The target was an ester cyclase from Enterobacteriaceae, possibly a single domain of the full protein. The site lay mainly along its β-strands and adjoining loops, and the binder was a 118-residue nanobody.

Target sequence: MLGKIKVLISEADKVVAYVVFEGIHNNEMHGYKPTGKKVRISLMMLLTIEGGKIKEKRAHFDYNDIVRQIS

Starting nanobody: QVQLQESGGGLVQAGGSLRLSCAASGYTFSIIYMGWYRQAPGKEREFVAAIILGAVTYYADSVKGRFTISRDNAKNTVYLQMNSLKPEDTAVYYCAADTLGGPSLDYWGQGTQVTVSS

Predicted structure:
């Protein structure tokens, strides 16, 4: 619910999820006061699955892309 | 290794306000998401509000315009300001967090009761 999965790819014990969050810039970030702008956060999650459970996750995103949307 | 503690729940008349707090401790620098969920008796836990990267907010439709989530990044504390409360807002409110990595996906607080009387 929090983010929309746009792409899901799996191979062996790895899952990659491309997830998009959309929200409003309502708190100070990177020296910018709240702007009220709509912000789209694209997140790449790499999951390692063991025994049907997530053993590890790593998240990657482009911070500068977010800053460009609020600057 | 993140611990979450909610506070600020209680009994309030319809139309009133409450402010919930969620303090995070432990391995907090990797938290990318903090949010609020609620569960009324006999119902599934439902999303209320979230703050992502300490700055970008998102709300359930049922609370938009009445609730405001914010974060004090220096204290690793998230707040939920609840205004214009209705009896249907009565629930146990849970704070949740998600981190960049590690074996656990979500961390949850113990919950705080909010009761709105008509």

All structures and outcomes here came from computation, and none was measured at the bench. Numbering runs sequentially along each chain, without an antibody scheme, and residues belong to the binder unless marked as the target's. Each mutant was compared with the parent sequence from which it was made, the best design up to that point.

The first mutant was V56->M + T57->H + T99->S. In CDR2, V56 had rested on target G23, V39 and I41, and T57 had hydrogen-bonded to target I24 and N26; in CDR3, the T99 backbone had bonded to target K57. With these substitutions in place, the binder was predicted to underperform the parent sequence. H57 kept the backbone pairing with target I24 and bonded to target N27, but threonine's other hydrogen bonds vanished. M56 shifted toward target H25 and M29, and S99 lost steady contact. The missing bonds may have outweighed the gains.

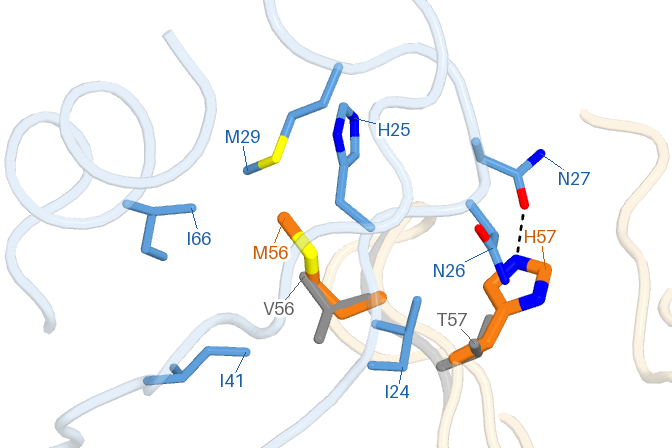
V56->M and T57->H near target I24, H25, N26, N27 and M29, with old side chains gray, new ones orange and target residues blue. Dashes in these pictures mark polar contacts in a single prediction; only those that persist from model to model count as bonds in the text.

Y33->K + D98->I + L100->P replaced a CDR1 tyrosine lying against target L2, an aspartate salt-bridged to target K57 and a leucine on target A59. Predicted engagement with the target was impaired. K33 and I98 only grazed the surface, while P100 kept the backbone bond to target A59 without the packing. Any of these losses could have contributed.

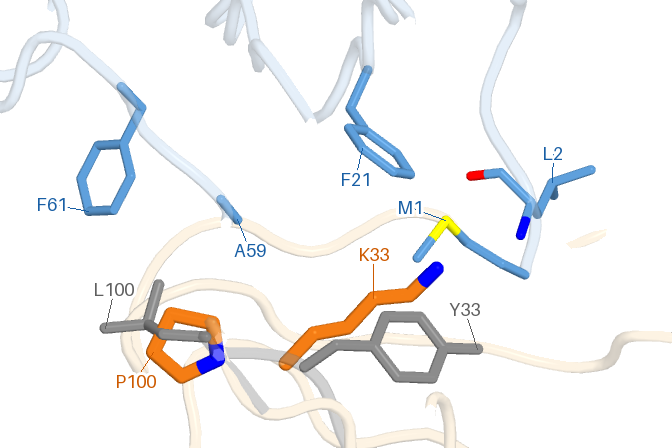
L100->P and Y33->K with target M1, L2, F21, A59 and F61.

Y33->F + L105->F removed the hydroxyl from the ring on target L2 and enlarged a CDR3 residue that had no steady contact. Honestly, this mutant looked like a wash in the model. F33 settled against target F21 and L43 instead, perhaps an even hydrophobic trade, and F105 found no lasting partner. The parent sequence stayed as it was.

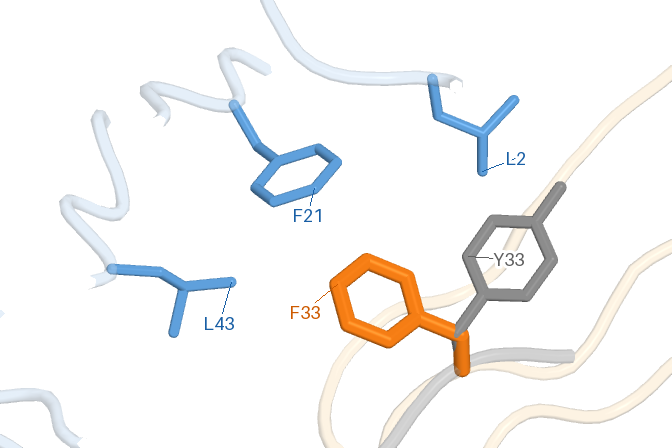
Y33->F with target L2, F21 and L43.

Y33->R changed that same neighbor of target L2 on its own. Our model suggested that it enhanced recognition of the target, and it became the parent sequence. R33 lay against target M1 and F21, and framework Y37 also reached target M1, although F47, I51 and R71 lost contacts. Arginine's long chain and flat guanidinium may have spanned the two target residues better than lysine or an aromatic ring could.

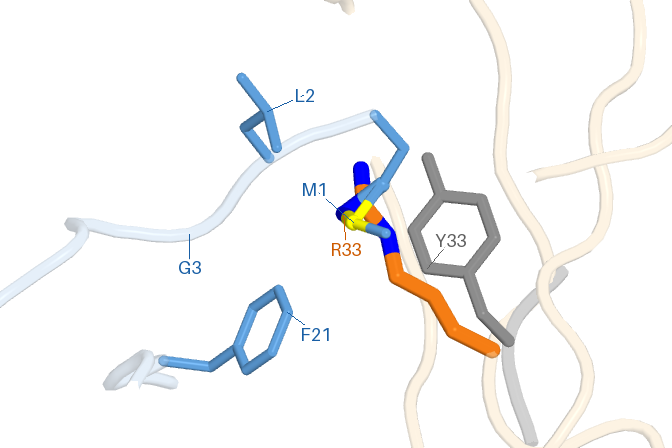
Y33->R with target M1, L2, G3 and F21.

T99->S + G102->S + S104->A altered three residues around target K57: the first two had bonded to it through their backbones, and the third had brushed it. So modified, the binder was expected to fall short of the parent sequence. Both bonds disappeared, as did the pairing of L100 with target A59. Despite gains elsewhere, CDR3 seemed to have loosened from the strand.

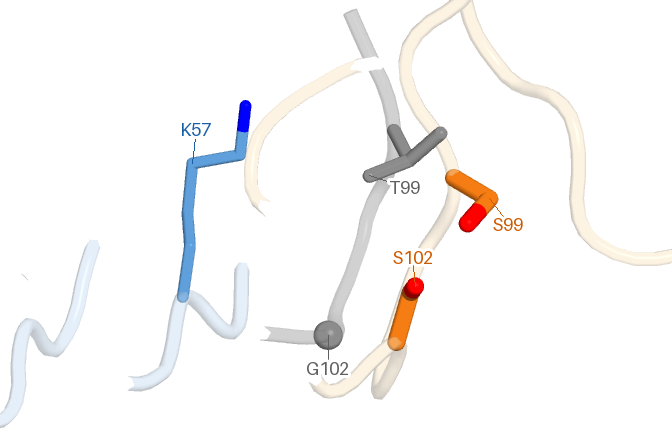
G102->S and T99->S beside target K57.

Y58->S + S104->A changed two peripheral residues, one skimming target E22 and G23, the other target K57. Computed engagement was enhanced, and both substitutions joined R33 in the parent sequence. The smaller side chains touched the same residues just as lightly, so the contacts did not explain the gain.

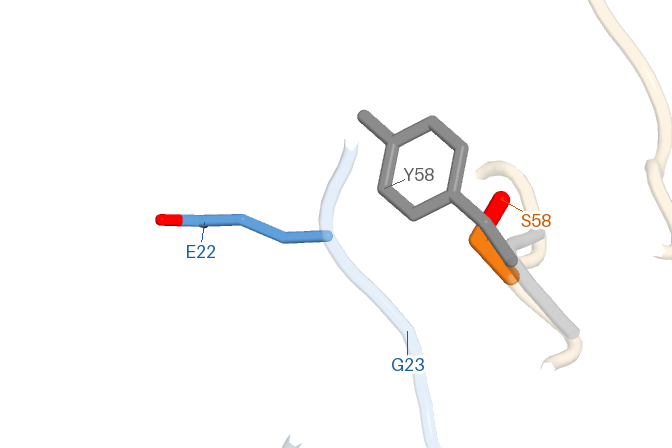
Y58->S beside target E22 and G23.

In I32->V + V56->W, the outgoing isoleucine had leaned on target F61, and the valine on target G23 and V39. This mutant looked like a long step backward in the prediction. No reliable binding pose emerged. Tryptophan may have been too bulky for the valine's niche, though its effect was not isolated.

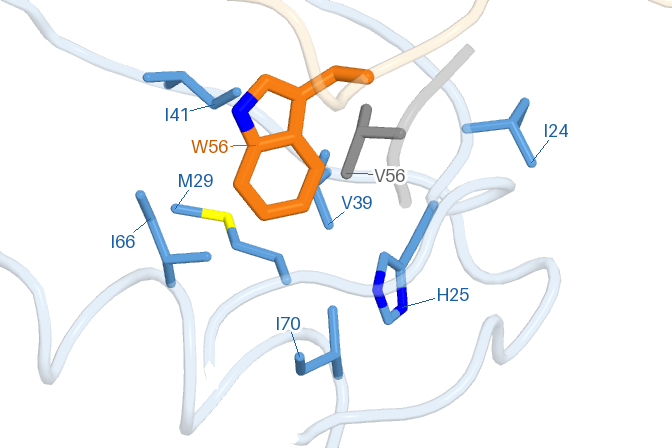
V56->W among target I24, H25, M29, V39 and I41.

G54->F + D98->V + L100->Y came next. The G54 backbone had bonded to target N27, D98 had by then only brushed target M1, and L100 had covered target A59 and F61. Our model suggested that the combination severely hindered recognition. Backbone bonds at 54 and 100 survived, and V98 grazed target K57, but both Y100 and I32 lacked the earlier packing on target F61, and L53 left target M29. Poorer hydrophobic burial was a plausible cause.

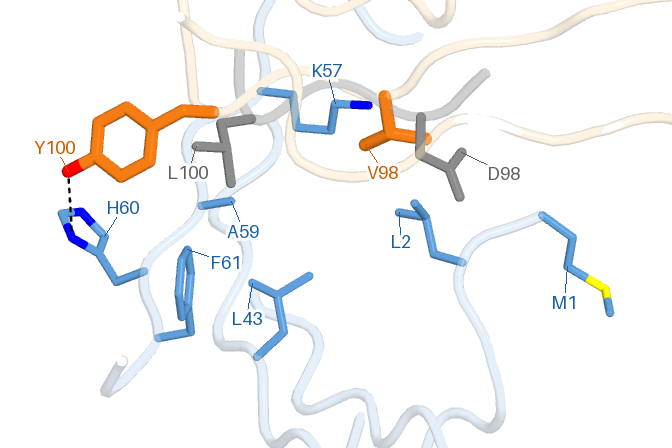
L100->Y and D98->V with target M1, K57, A59 and F61.

G102->Y + D106->P replaced a glycine paired with the backbone of target K57 and an aspartate with no steady partner. With both in place, the binder was predicted to trail the parent sequence badly. Y102 leaned on target K55 and the pairing was gone, while L105 lost the hold it now had on target I54 and K57. Either substitution could have distorted the loop.

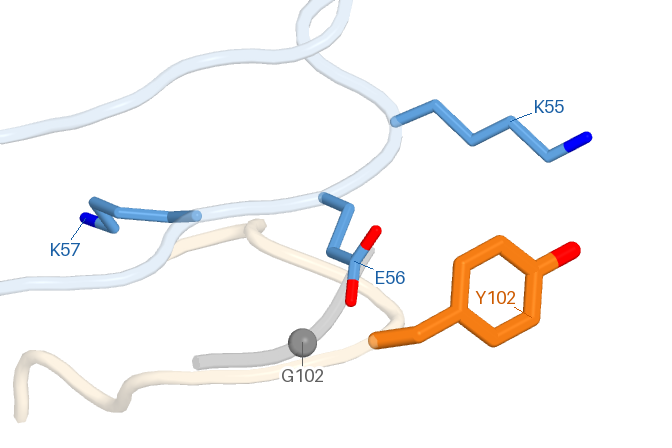
G102->Y beside target K55, E56 and K57.

G54->V put a branched side chain on the residue whose backbone bonded to target N27. Modelled engagement was impaired. That bond persisted and A96 gained contact with target M1, so the contacts offered no explanation. Perhaps this CDR2 turn preferred backbone angles most accessible to glycine.

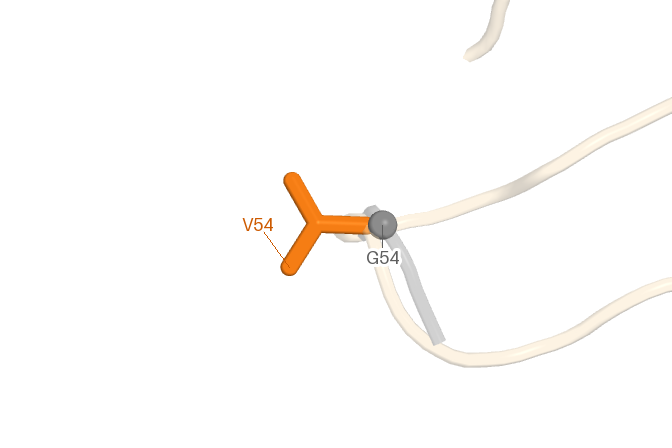
G54->V, with no target residue near enough to be drawn.

G102->K changed only the glycine paired with target K57. Frankly, the computed result looked like a major setback. K102 lay against target E56 without the backbone pairing, and I32, R33 and I52 each lost a hydrophobic contact. A side chain here probably prevented the close approach of the two backbones.

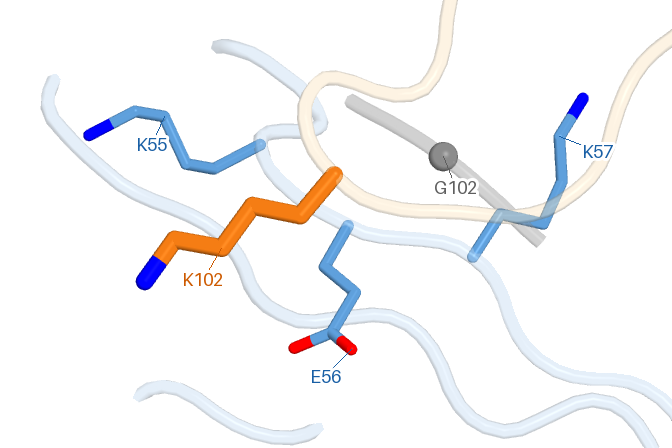
G102->K beside target K55, E56 and K57.

In A55->E + L105->G, the alanine had paired with the backbone of target N26 and N27 and nestled against target M29, while the leucine had held target I54 and K57. Our model suggested a severe loss of recognition. It could not place the binder with confidence. Crowding a charge into the alanine's space or stripping away the leucine's packing could each have been responsible.

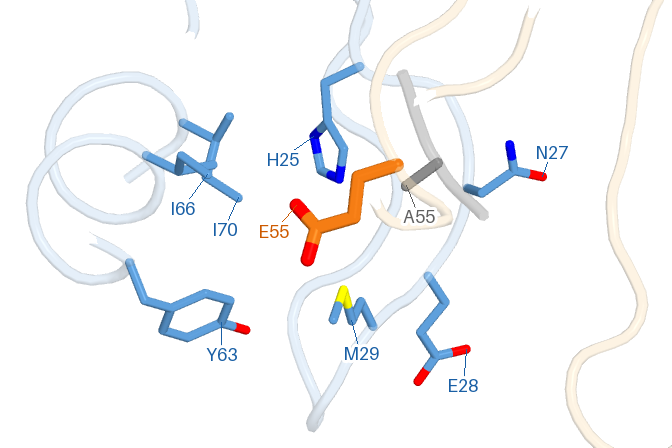
A55->E among target H25, N27, E28 and M29.

A55->H + V56->L + T99->W enlarged three residues that had met target N26, N27 and M29, target G23 and V39, and target K57, respectively. Carrying these, the binder was predicted to fare far worse than the parent sequence. Again there was no trustworthy pose, so steric crowding remained only a reasonable guess.

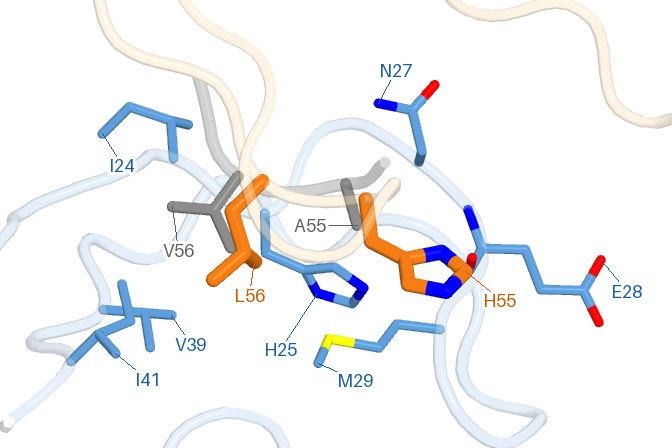
A55->H and V56->L near target H25, N27, M29, V39 and I41.

I32->L + T57->Y + S58->N replaced an isoleucine on target F61, a threonine bonded to target I24 and N26, and a serine skimming target E22 and G23. Predicted engagement was enhanced, and all three entered the parent sequence. L32 sat on target F21 and L43, Y57 kept the backbone pairing while lying across target N26 and N27, and N58 bonded to the backbone of target E22. F29 and N73 also gained contacts. Together these probably outweighed losses at A55 and L100, though no single substitution could be credited.

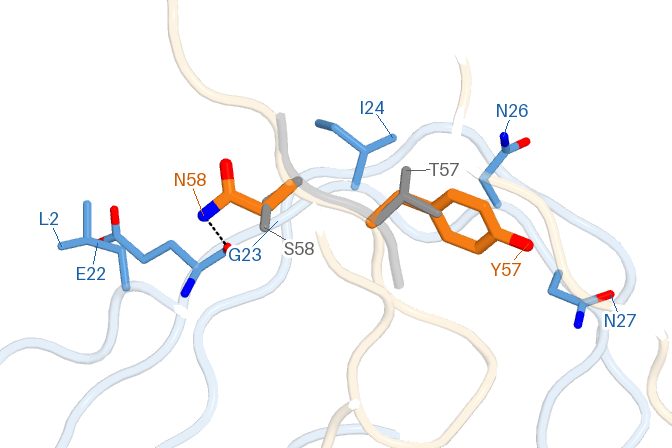
T57->Y and S58->N with target E22, G23, I24, N26 and N27.

G102->S added just a small side chain where glycine paired with target K57. Honestly, this mutant looked like a large step backward in the model. S102 bonded to target E56 and D106 formed a salt bridge with target K57, but the backbone bonds from positions 99 and 102 were lost. The new polar contacts apparently could not replace them.

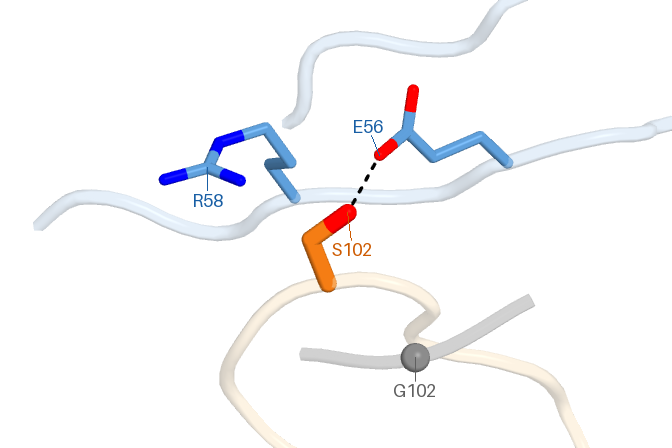
G102->S near target E56 and R58, with the old binder laid onto the new pose.

L32->K + T99->E placed charges where leucine had covered target F21 and L43 and threonine had bonded to target K57. Our model suggested that the pair greatly hindered recognition. Neither new residue held a steady contact, and L100 and G102 lost their backbone pairing. Lysine likely suited the hydrophobic patch poorly, and glutamate may have unsettled CDR3.

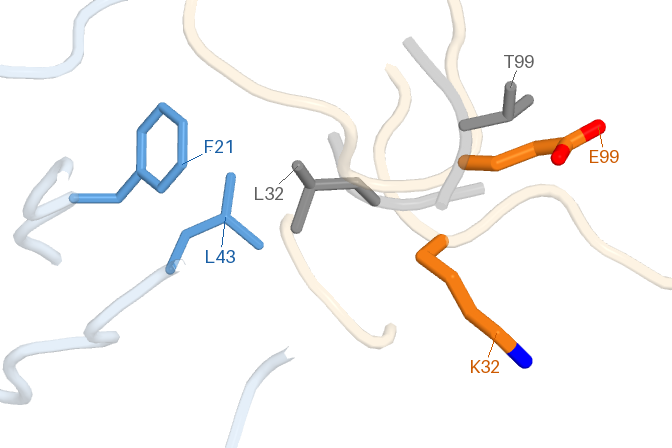
L32->K and T99->E with target F21 and L43.

The best design overall carried I32->L + Y33->R + T57->Y + Y58->N + S104->A, with position 58 having passed through serine. It was predicted to bind far better than the starting nanobody, with a confidently modelled interface.

Final nanobody: QVQLQESGGGLVQAGGSLRLSCAASGYTFSILRMGWYRQAPGKEREFVAAIILGAVYNYADSVKGRFTISRDNAKNTVYLQMNSLKPEDTAVYYCAADTLGGPALDYWGQGTQVTVSS

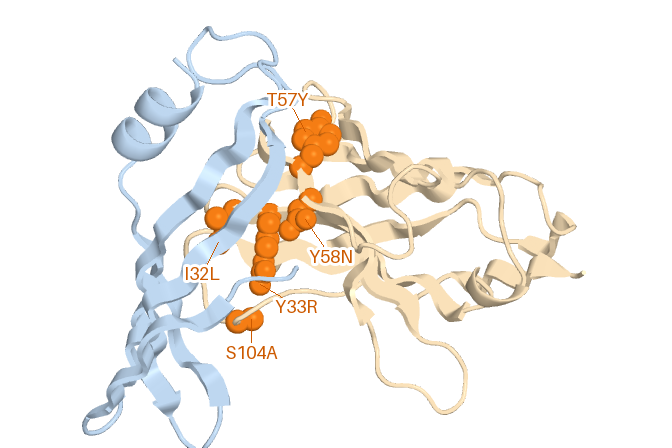
The whole final complex, with the target pale blue, the binder pale orange and side chains that differ from the start as orange spheres.

For this target, the predictions favored two stretches of backbone pairing supported by hydrophobic packing. CDR2 followed target I24 to N27, doing best with glycine at 54 and compact A55 and V56, and with room for aromatic Y57 and hydrogen-bonding N58. CDR3 followed target K57 to A59, with an acid at 98, threonine at 99, leucines at 100 and 105 and, most clearly, glycine at 102, where every replacement broke the pairing. Aliphatic L32, I52 and L53 covered target F21, I41, L43 and F61, while the long arginine at 33 reached target M1 and F21.

The predictions argued against adding side chains at 54 or 102. Less certainly, because these substitutions came only in combinations, they also disfavored bulk or charge at 55, bulk at 56, charge at 32, and replacing D98, T99 or L100.